# Mutations in an antibody Fv designed against a Sen15 domain protein

The target was a tRNA-splicing endonuclease subunit Sen15 domain-containing protein from Glomeromycetes fungi, or possibly one domain of it.

Target sequence: MRTMNVISALEQITPFCEKYPQSATHLSQVYLDLTKAKAWKEVKVIEIEPLQRCVIFGNANTETETQIIVPCSSSESWSIERITLLFSSLQSFLNKPSYKSVTLAITFPDSTVVYYKVHEGIVPPTNNCVG

Starting Fv: VH: EVQLVESGGGLVQPGGSLRLSCAASGFTISDYEIHWVRQAPGKGLEWVGLIIPKEEIMIYDPKFQDRATISADNSKNTAYLQMNSLRAEDTAVYYCARESENALDYWGQGTLVTVSS VL: DIQMTQSPSSLSASVGDRVTITCRASRDIGKQLNWYQQKPGKAPKVLIYYADELEEGVPSRFSGSGSGTDYTLTISSLQPEDFATYYCLQSLSYPYTFGQGTKVEIK

The predicted pose of the binder on its target:
Amino acid sequence: MRTMNVISALEQITPFCEKYPQSATHLSQVYLDLTKAKAWKEVKVIEIEPLQRCVIFGNANTETETQIIVPCSSSESWSIERITLLFSSLQSFLNKPSYKSVTLAITFPDSTVVYYKVHEGIVPPTNNCVG
Amino acid sequence: EVQLVESGGGLVQPGGSLRLSCAASGFTISDYEIHWVRQAPGKGLEWVGLIIPKEEIMIYDPKFQDRATISADNSKNTAYLQMNSLRAEDTAVYYCARESENALDYWGQGTLVTVSS
Amino acid sequence: DIQMTQSPSSLSASVGDRVTITCRASRDIGKQLNWYQQKPGKAPKVLIYYADELEEGVPSRFSGSGSGTDYTLTISSLQPEDFATYYCLQSLSYPYTFGQGTKVEIK
């Protein structure tokens, strides 16, 4: 259904890229990876203004758990403080009392996207991401 | 046939609370977003908030954040809106609506809440 | 919040007239705009989604256009059942926000 709508899909996320240009490339790459390459059934971009970035609600099909996907660069560092801020901002904005995990969607210069689940209170590996 | 039916409206005193129900039939609410929209007499439409029942995610217009609670009971296929600390300006018809493809495609008939001093 | 400015606030028209209603967003909303029709005492009904997609069952005399910040609803030949209040809604980001409404009345 959505594979023929690449131009329309990019148009729908352009306002998010315009508002948050520092993460626009990562958002676009991850959005297309989820909608086109993985053909996820439900993909919705959400502005999280306290974080000054967007996240994506993603669901591969109706039988799987919806994930909160955080598009980011392989060059970003994710300290305990940043992870804590991420979870607290999401909990406050979405009014959900606790998220057990979110998924970092880590983009690389070669257009590879790696998905890494992060649990609240757990520090990511020292190399920032698992490849 | 997709239907949404609101109930629970009526007369409420200032400072009181309202608890509205939105009973859905013809679809499963946990597959959709359920929104609450209100309309004061003779005024325009005002978005209150939503729930994604499957995820237990609630998002509110900031002006209602401190006194509104949206919830759902998936076993009853029903969503709820609770508002506290009511004022005269909360007098409105309250609608629930389903979102599909970025649009509110089905709406209930609305339930009137009157807040009078 | 994204503010939606709708104009005119009201208009008078005759059956058969071409009617145009505009909606301006305070920022680019990427065609994530709906149009709703509401008759007195009734719930709103969606006419147009994604700025220009006609909802199933809506008469073809209704059309939408626009991009970026400026959007238009057009009724090509007004019918008696079209006298109503029309609202735009941006569905790009939360909170969702409606325009103030346009009341279409009999001349």
């Amino acid at each position: 259904m959505r594979t023929m709508n690449v131009i329309s899909a990019l148009e729908q996320i352009t306002p998010f890229c315009e508002k948050y240009p520092q993460s626009a490339t990562h958002l676009s790459q991850v959005y297309l990876d989820l909608t086109k390459a993985k053909a996820w059934k439900e993909v919705k971009v959400i502005e999280i203004e306290p974080l000054q970035r967007c996240v994506i609600f993603g669901n591969a099909n109706t039988e799987t758990e919806t994930q909160i996907i955080v598009p980011c660069s392989s060059s970003e560092s994710w300290s305990i403080e940043r992870i804590t801020l991420l979870f607290s901002s999401l909990q406050s904005f979405l009014n959900k009392p606790s998220y057990k995990s979110v998924t970092l969607a880590i983009t690389f210069p070669d257009s590879t996207v790696v998905y890494y689940k992060v649990h609240e209170g757990i520090v990511p590996p020292t190399n920032n991401c698992v490849g | 046939e997709v239907q949404l039916v609101e109930s629970g409206g009526g007369l409420v005193q200032p400072g009181g609370s309202l608890r509205l129900s939105c009973a859905a039939s013809g679809f499963t609410i946990s597959d959709y977003e359920i929104h609450w929209v209100r309309q004061a007499p003779g005024k325009g439409l005002e978005w209150v908030g939503l729930i994604i029942p499957k995820e237990e995610i609630m998002i509110y217009d900031p002006k209602f954040q401190d006194r509104a609670t949206i919830s759902a009971d998936n076993s009853k296929n029903t969503a709820y809106l609770q508002m506290n600390s009511l004022r005269a300006e909360d007098t409105a018809v309250y609608y629930c609506a389903r979102e599909s493809e970025n649009a509110l495609d089905y709406w209930g008939q609305g339930t009137l809440v009157t807040v009078s001093s | 919040d994204i503010q939606m400015t709708q104009s005119p606030s009201s208009l008078s028209a005759s059956v058969g007239d071409r009617v145009t209603i505009t909606c301006r967003a305070s920022r680019d909303i990427g065609k994530q705009l709906n149009w709703y029709q509401q008759k007195p005492g009734k719930a709103p009904k969606v006419l147009i989604y994604y700025a220009d997609e006609l909802e199933e069952g809506v008469p073809s005399r209704f059309s939408g256009s626009g991009s970026g910040t400026d959007y238009t609803l057009t009724i090509s030949s007004l019918q008696p059942e079209d006298f109503a209040t029309y609202y735009c809604l941006q569905s790009l980001s939360y909170p969702y926000t409606f325009g103030q409404g346009t009341k279409v009345e009999i001349k």

On the target, the site took in a helical stretch from Glu11 to Lys19, strand residues Lys44, Ile46, Glu47 and Phe57, a loop carrying Thr62 and Thr66, and the segment from Leu94 to Lys96. VL covered the helical stretch, VH covered Phe57, the loop and Leu94 to Lys96, and both chains reached Lys44.

All structures and rankings came from computational prediction, and nothing was measured at the bench. Each mutant was compared with the reference, the best design at that point. Numbering is sequential along each chain. Antibody residues carry VH or VL, and residues without a chain label belong to the target.

## VL G30F

VL G30F ranked far worse than the starting design. In CDR-L1, VL Gly30 had only grazed Glu11, Gln12 and Pro15. The phenylalanine mutant could not be placed reliably on the target, perhaps because the loop ran too close to the helix to admit a ring.

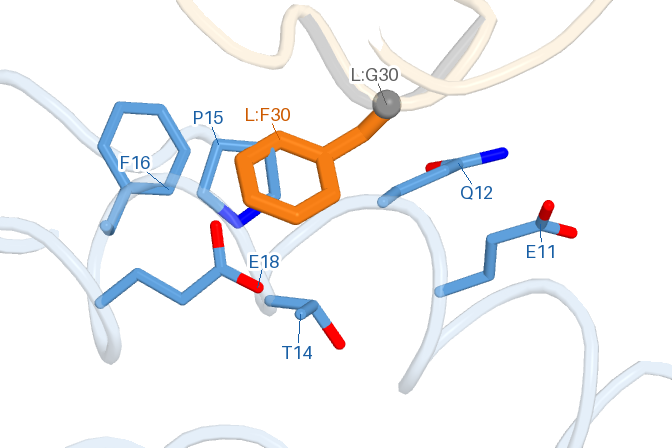
VL G30F overlaid on the earlier pose, with the old residue in gray, the new side chain in orange and target residues, including Glu11, Gln12 and Pro15, in blue. Here and below, any dashes link polar atoms that lie close in one sampled model; the description keeps to bonds found in a majority of the models.

## VL Y94I

With VL Y94I, the design ranked much worse. VL Tyr94 in CDR-L3 had hydrogen-bonded to Lys44 and rested against Ile46, whereas the mutant gave no dependable complex. Isoleucine is shorter and has no hydroxyl, so it probably could not serve both the charged and the nonpolar neighbor.

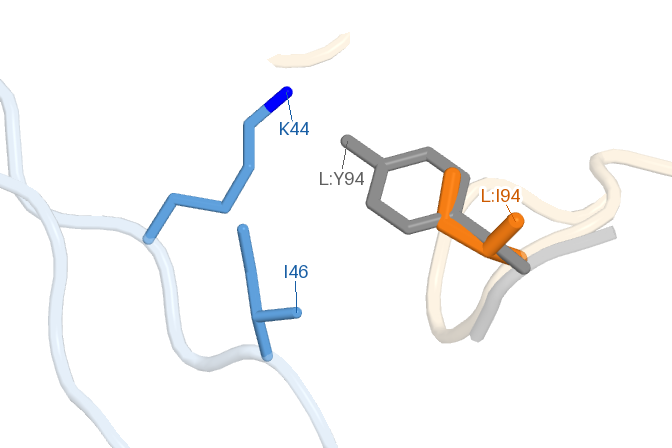
VL Y94I with target Lys44 and Ile46.

## VH M58Y

The CDR-H2 mutation VH M58Y also ranked far worse, leaving the starting design as the reference. VH Met58 had lain against Asn95 while its backbone hydrogen-bonded to Asn95 and the Leu94 backbone. The mutant's placement was uncertain. Tyrosine can make the same backbone bonds, but its rigid ring may have prevented the close approach they require.

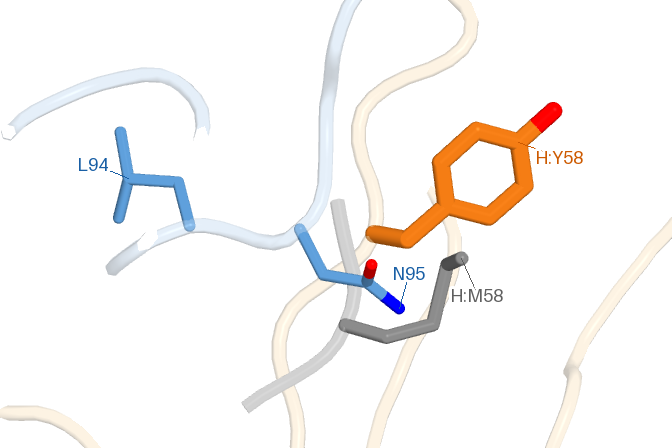
VH M58Y with target Leu94 and Asn95.

## VH E33D

VH E33D ranked better and became the reference. VH Glu33 in CDR-H1 had formed a salt bridge with Lys44, which aspartate, one methylene shorter, scarcely reached. VL Gln32 also lost its hydrogen bond to the Gln12 backbone. These losses did not explain the improvement.

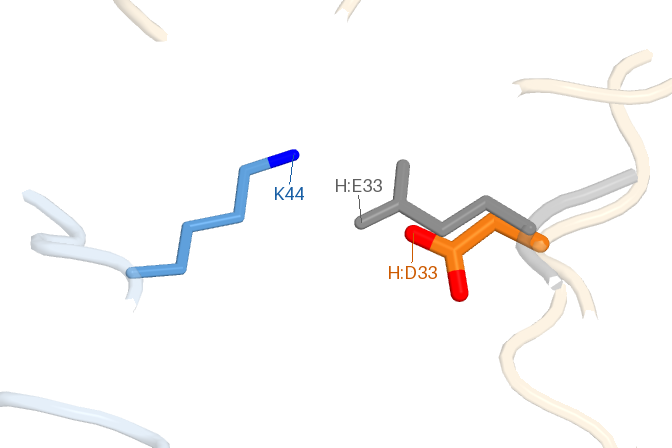
VH E33D with target Lys44.

## VH E55D + VL E53S

Together, VH E55D + VL E53S ranked better, and both were carried forward. In CDR-H2, VH Asp55 kept the glutamate's hydrogen bond and packing with Thr66, as well as the bond from its own backbone to Lys96. It no longer bonded to the Thr66 backbone or sat near the acidic Glu65. In CDR-L2, VL Glu53 had leaned on Val6, while the serine made no consistent contact.

Less charge repulsion may have helped, although VH Asp55 was near Glu65 again in a later model. Neither mutation was tested alone, so neither could take the credit.

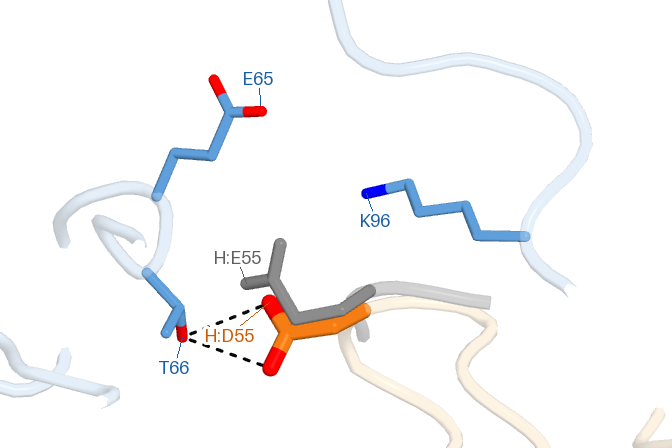
VH E55D with target Glu65, Thr66 and Lys96.

## VL G30F

On the updated reference, VL G30F again ranked far worse. The glycine had just brushed Pro15, and phenylalanine once more left the complex without a reliable arrangement. The same result in two backgrounds supported the inference that space here was tight.

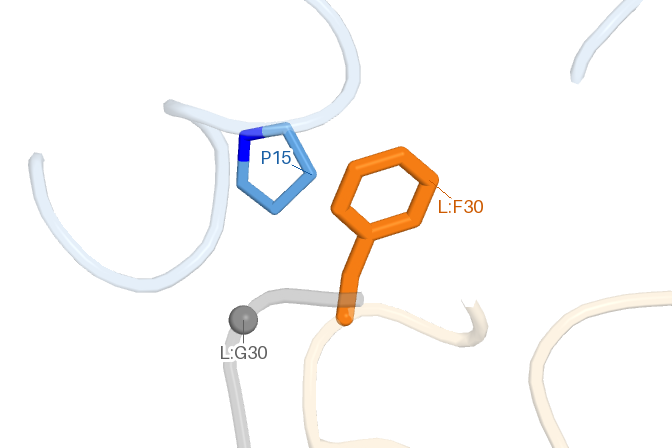
VL G30F with target Pro15.

## VL Y96W

VL Y96W left the ranking about the same and was not kept. Both rings at this CDR-L3 position made only slight contact with Lys44. Elsewhere, Arg2 gained a hydrogen bond with the VH Ser100 backbone, packing with VH Glu101 and a salt bridge with VH Asp105, without evident net benefit.

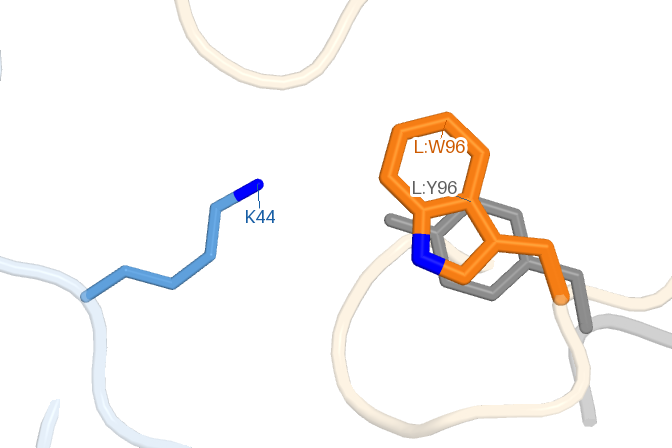
VL Y96W with target Lys44.

## VL Y50R

The VL Y50R mutant ranked roughly level with the reference, which stayed in place. VL Tyr50 in CDR-L2 had only skimmed Gln12, and arginine found no steady partner. At this stage the position seemed to contribute little, and the added charge went unused.

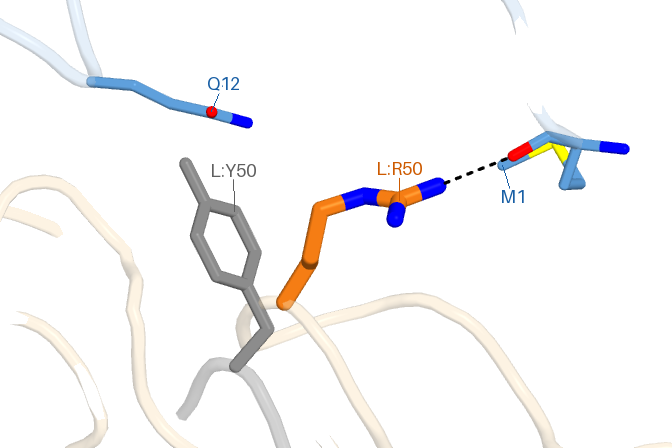
VL Y50R with target Met1 and Gln12.

## VH A103I

With VH A103I, the design ranked better and replaced the reference. VH Ala103 in CDR-H3 had made no lasting contact, but isoleucine packed against Arg2. VH Asp105 gained packing and a salt bridge with the same arginine, and VH Asp55 recovered the hydrogen bond to the Thr66 backbone.

Arginine has a hydrocarbon stem beneath its charged tip, so a larger nonpolar neighbor may have held it in place. The salt bridge had also appeared with VL Y96W without improving the rank, suggesting that it was not sufficient by itself.

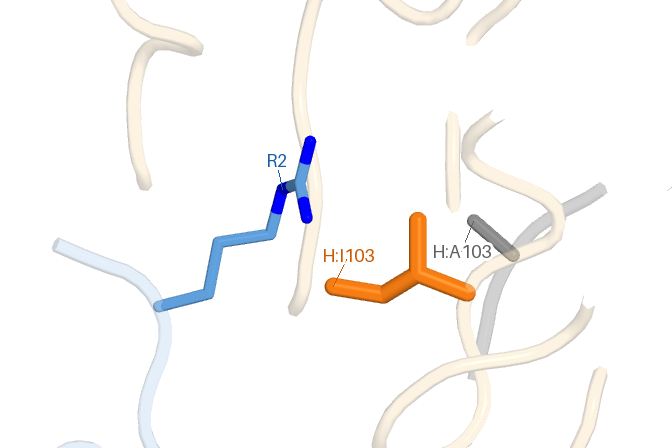
VH A103I with target Arg2.

## VH S30N + VL Y96W

The pair VH S30N + VL Y96W ranked about the same as the new reference and was set aside. Neither residue at VH position 30 engaged the target. VL Tyr96 had by now acquired a hydrogen bond to Lys44, which tryptophan lost. VH Asp33 formed a salt bridge with that lysine, possibly compensating.

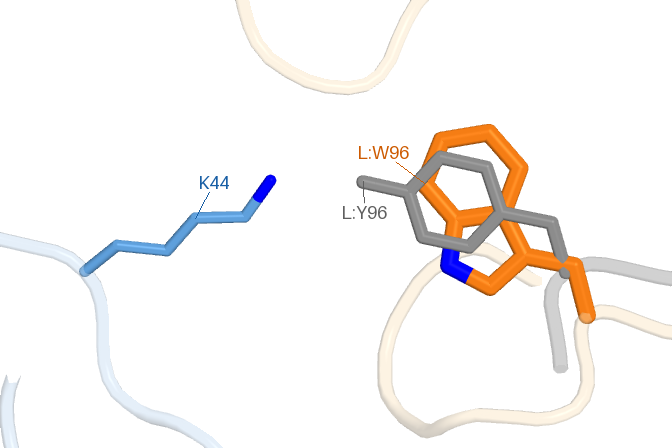
VL Y96W with target Lys44.

## VH N102K

VH N102K made little difference to the rank and was not adopted. VH Asn102 in CDR-H3 had hydrogen-bonded to Lys44. The new lysine, unable to accept such a bond, lay against Met4 instead.

The VH Asp33 salt bridge to Lys44 and the VL Gln32 bond to the Gln12 backbone appeared. Meanwhile, VH Asp55 lost its packing with Thr66, VL Lys31 its salt bridge with Glu11, and VL Tyr96 its bond to Lys44. Gains and losses may have canceled out.

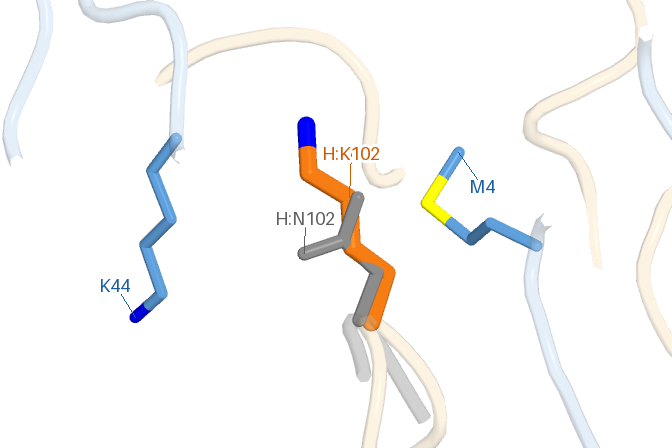
VH N102K with target Met4 and Lys44.

## VH S100G

The ranking was essentially unchanged by VH S100G, so serine stayed. Neither residue at this CDR-H3 position held a steady contact with the target, and any flexibility added by glycine had no apparent effect.

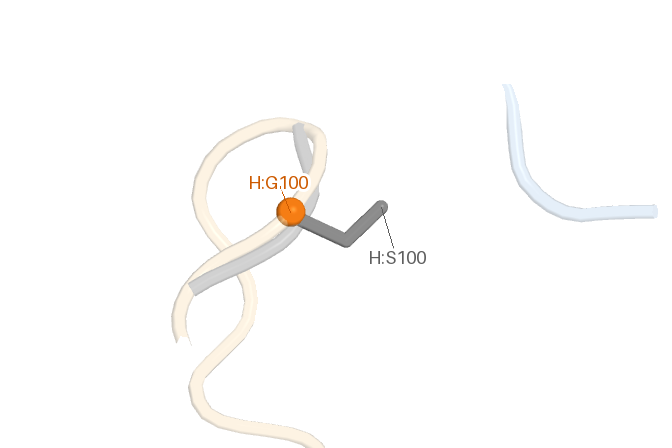
VH S100G, with no target residue near enough to draw.

## VL Y96W

Tested alone on this reference, VL Y96W ranked about level and was again left out. The tyrosine's hydrogen bond to Lys44 disappeared, and tryptophan made no steady contact. VH Asp33 gained its salt bridge with Lys44, while VH Asp55 lost its bond to the Thr66 backbone. Lys44 appeared able to trade one partner for another.

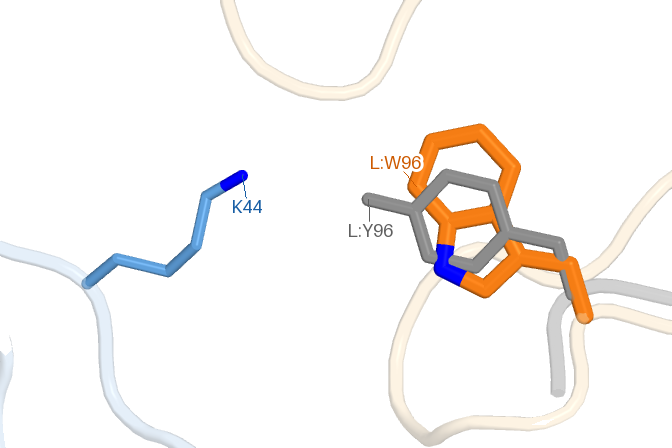
VL Y96W with target Lys44.

## VH S30N

VH S30N by itself ranked on a par with the reference and was not retained. Neither serine nor asparagine at this CDR-H1 position made a consistent contact. The earlier double mutant thus seemed to combine two neutral mutations, with no hidden gain offsetting a loss.

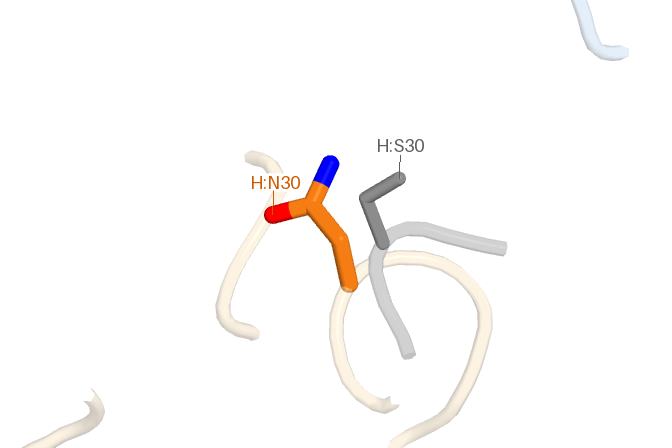
VH S30N, with no target residue within drawing range.

## VL S93D

VL S93D ranked far worse and was discarded. VL Ser93 in CDR-L3 had hydrogen-bonded to Glu47. Aspartate replaced that donor with a negative charge beside the target's carboxylate, and repulsion was the likely cause of the drop.

Other contacts shifted too. VH Glu99 lost its salt bridge with Lys44, VH Asp105 its packing with Arg2, and VL Arg27 its packing with Lys19. VH Glu101 gained contact with Met1 and a hydrogen bond to the Arg2 backbone, but came close to the like-charged Glu42.

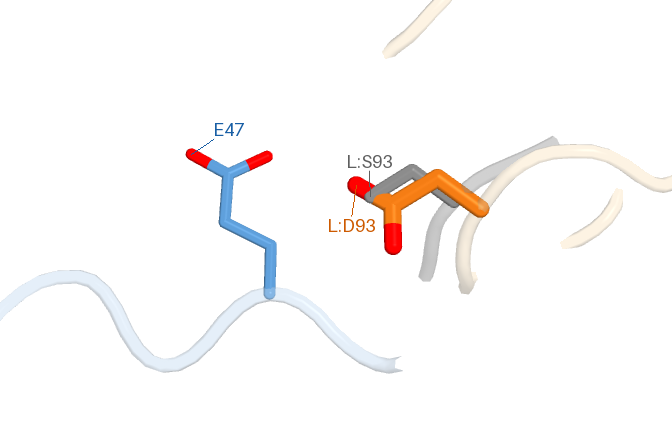
VL S93D with target Glu47.

## The final design and what the predictions favored

The best design carried VH E33D + VH E55D + VH A103I + VL E53S. It ranked far better than the start, and its interface was predicted with confidence.

Final Fv: VH: EVQLVESGGGLVQPGGSLRLSCAASGFTISDYDIHWVRQAPGKGLEWVGLIIPKDEIMIYDPKFQDRATISADNSKNTAYLQMNSLRAEDTAVYYCARESENILDYWGQGTLVTVSS VL: DIQMTQSPSSLSASVGDRVTITCRASRDIGKQLNWYQQKPGKAPKVLIYYADSLEEGVPSRFSGSGSGTDYTLTISSLQPEDFATYYCLQSLSYPYTFGQGTKVEIK

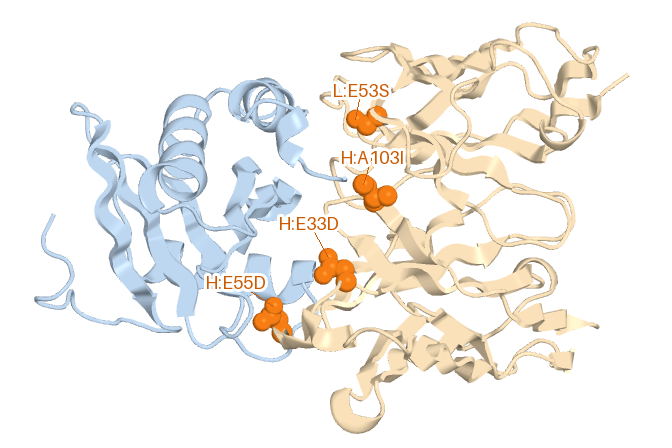
The final complex, with the target in pale blue, the Fv in pale orange and the side chains that differ from the start as orange spheres.

Around Lys44, the predictions favored acidic and hydrogen-bonding partners: VH Glu99, VH Asn102, VL Tyr94 and VL Tyr96. VL Tyr94, which also covered Ile46, appeared especially worth keeping, whereas VH Asn102 and VL Tyr96 each tolerated the replacement tried. At VH position 33, aspartate was preferred to glutamate despite making less contact.

At Arg2, the favored arrangement was a branched nonpolar side chain, VH Ile103, with salt bridges from VH Asp105 and VL Glu55. In CDR-H2, VH Ile52, VH Ile57 and VH Ile59 covered the hydrophobic Phe57 and Leu94, while VH Asp55 bonded to Thr66 and the VH Met58 backbone to Leu94 and Asn95. VL Leu92 covered Pro15 and Phe16, and the basic VL Lys31 and VL Arg27 paired with Glu11 and Glu47, respectively. VL Tyr50 ended up against Thr3, Met4, Val6 and Ile7, so its earlier tolerance of arginine might no longer hold. Many of these contacts were never probed by mutation.

The predictions also favored glycine at VL position 30 and a small, neutral hydrogen-bond donor at VL position 93. They weighed heavily against a bulky ring at VL position 30 or VH position 58, isoleucine in place of VL Tyr94, and a negative charge facing Glu47.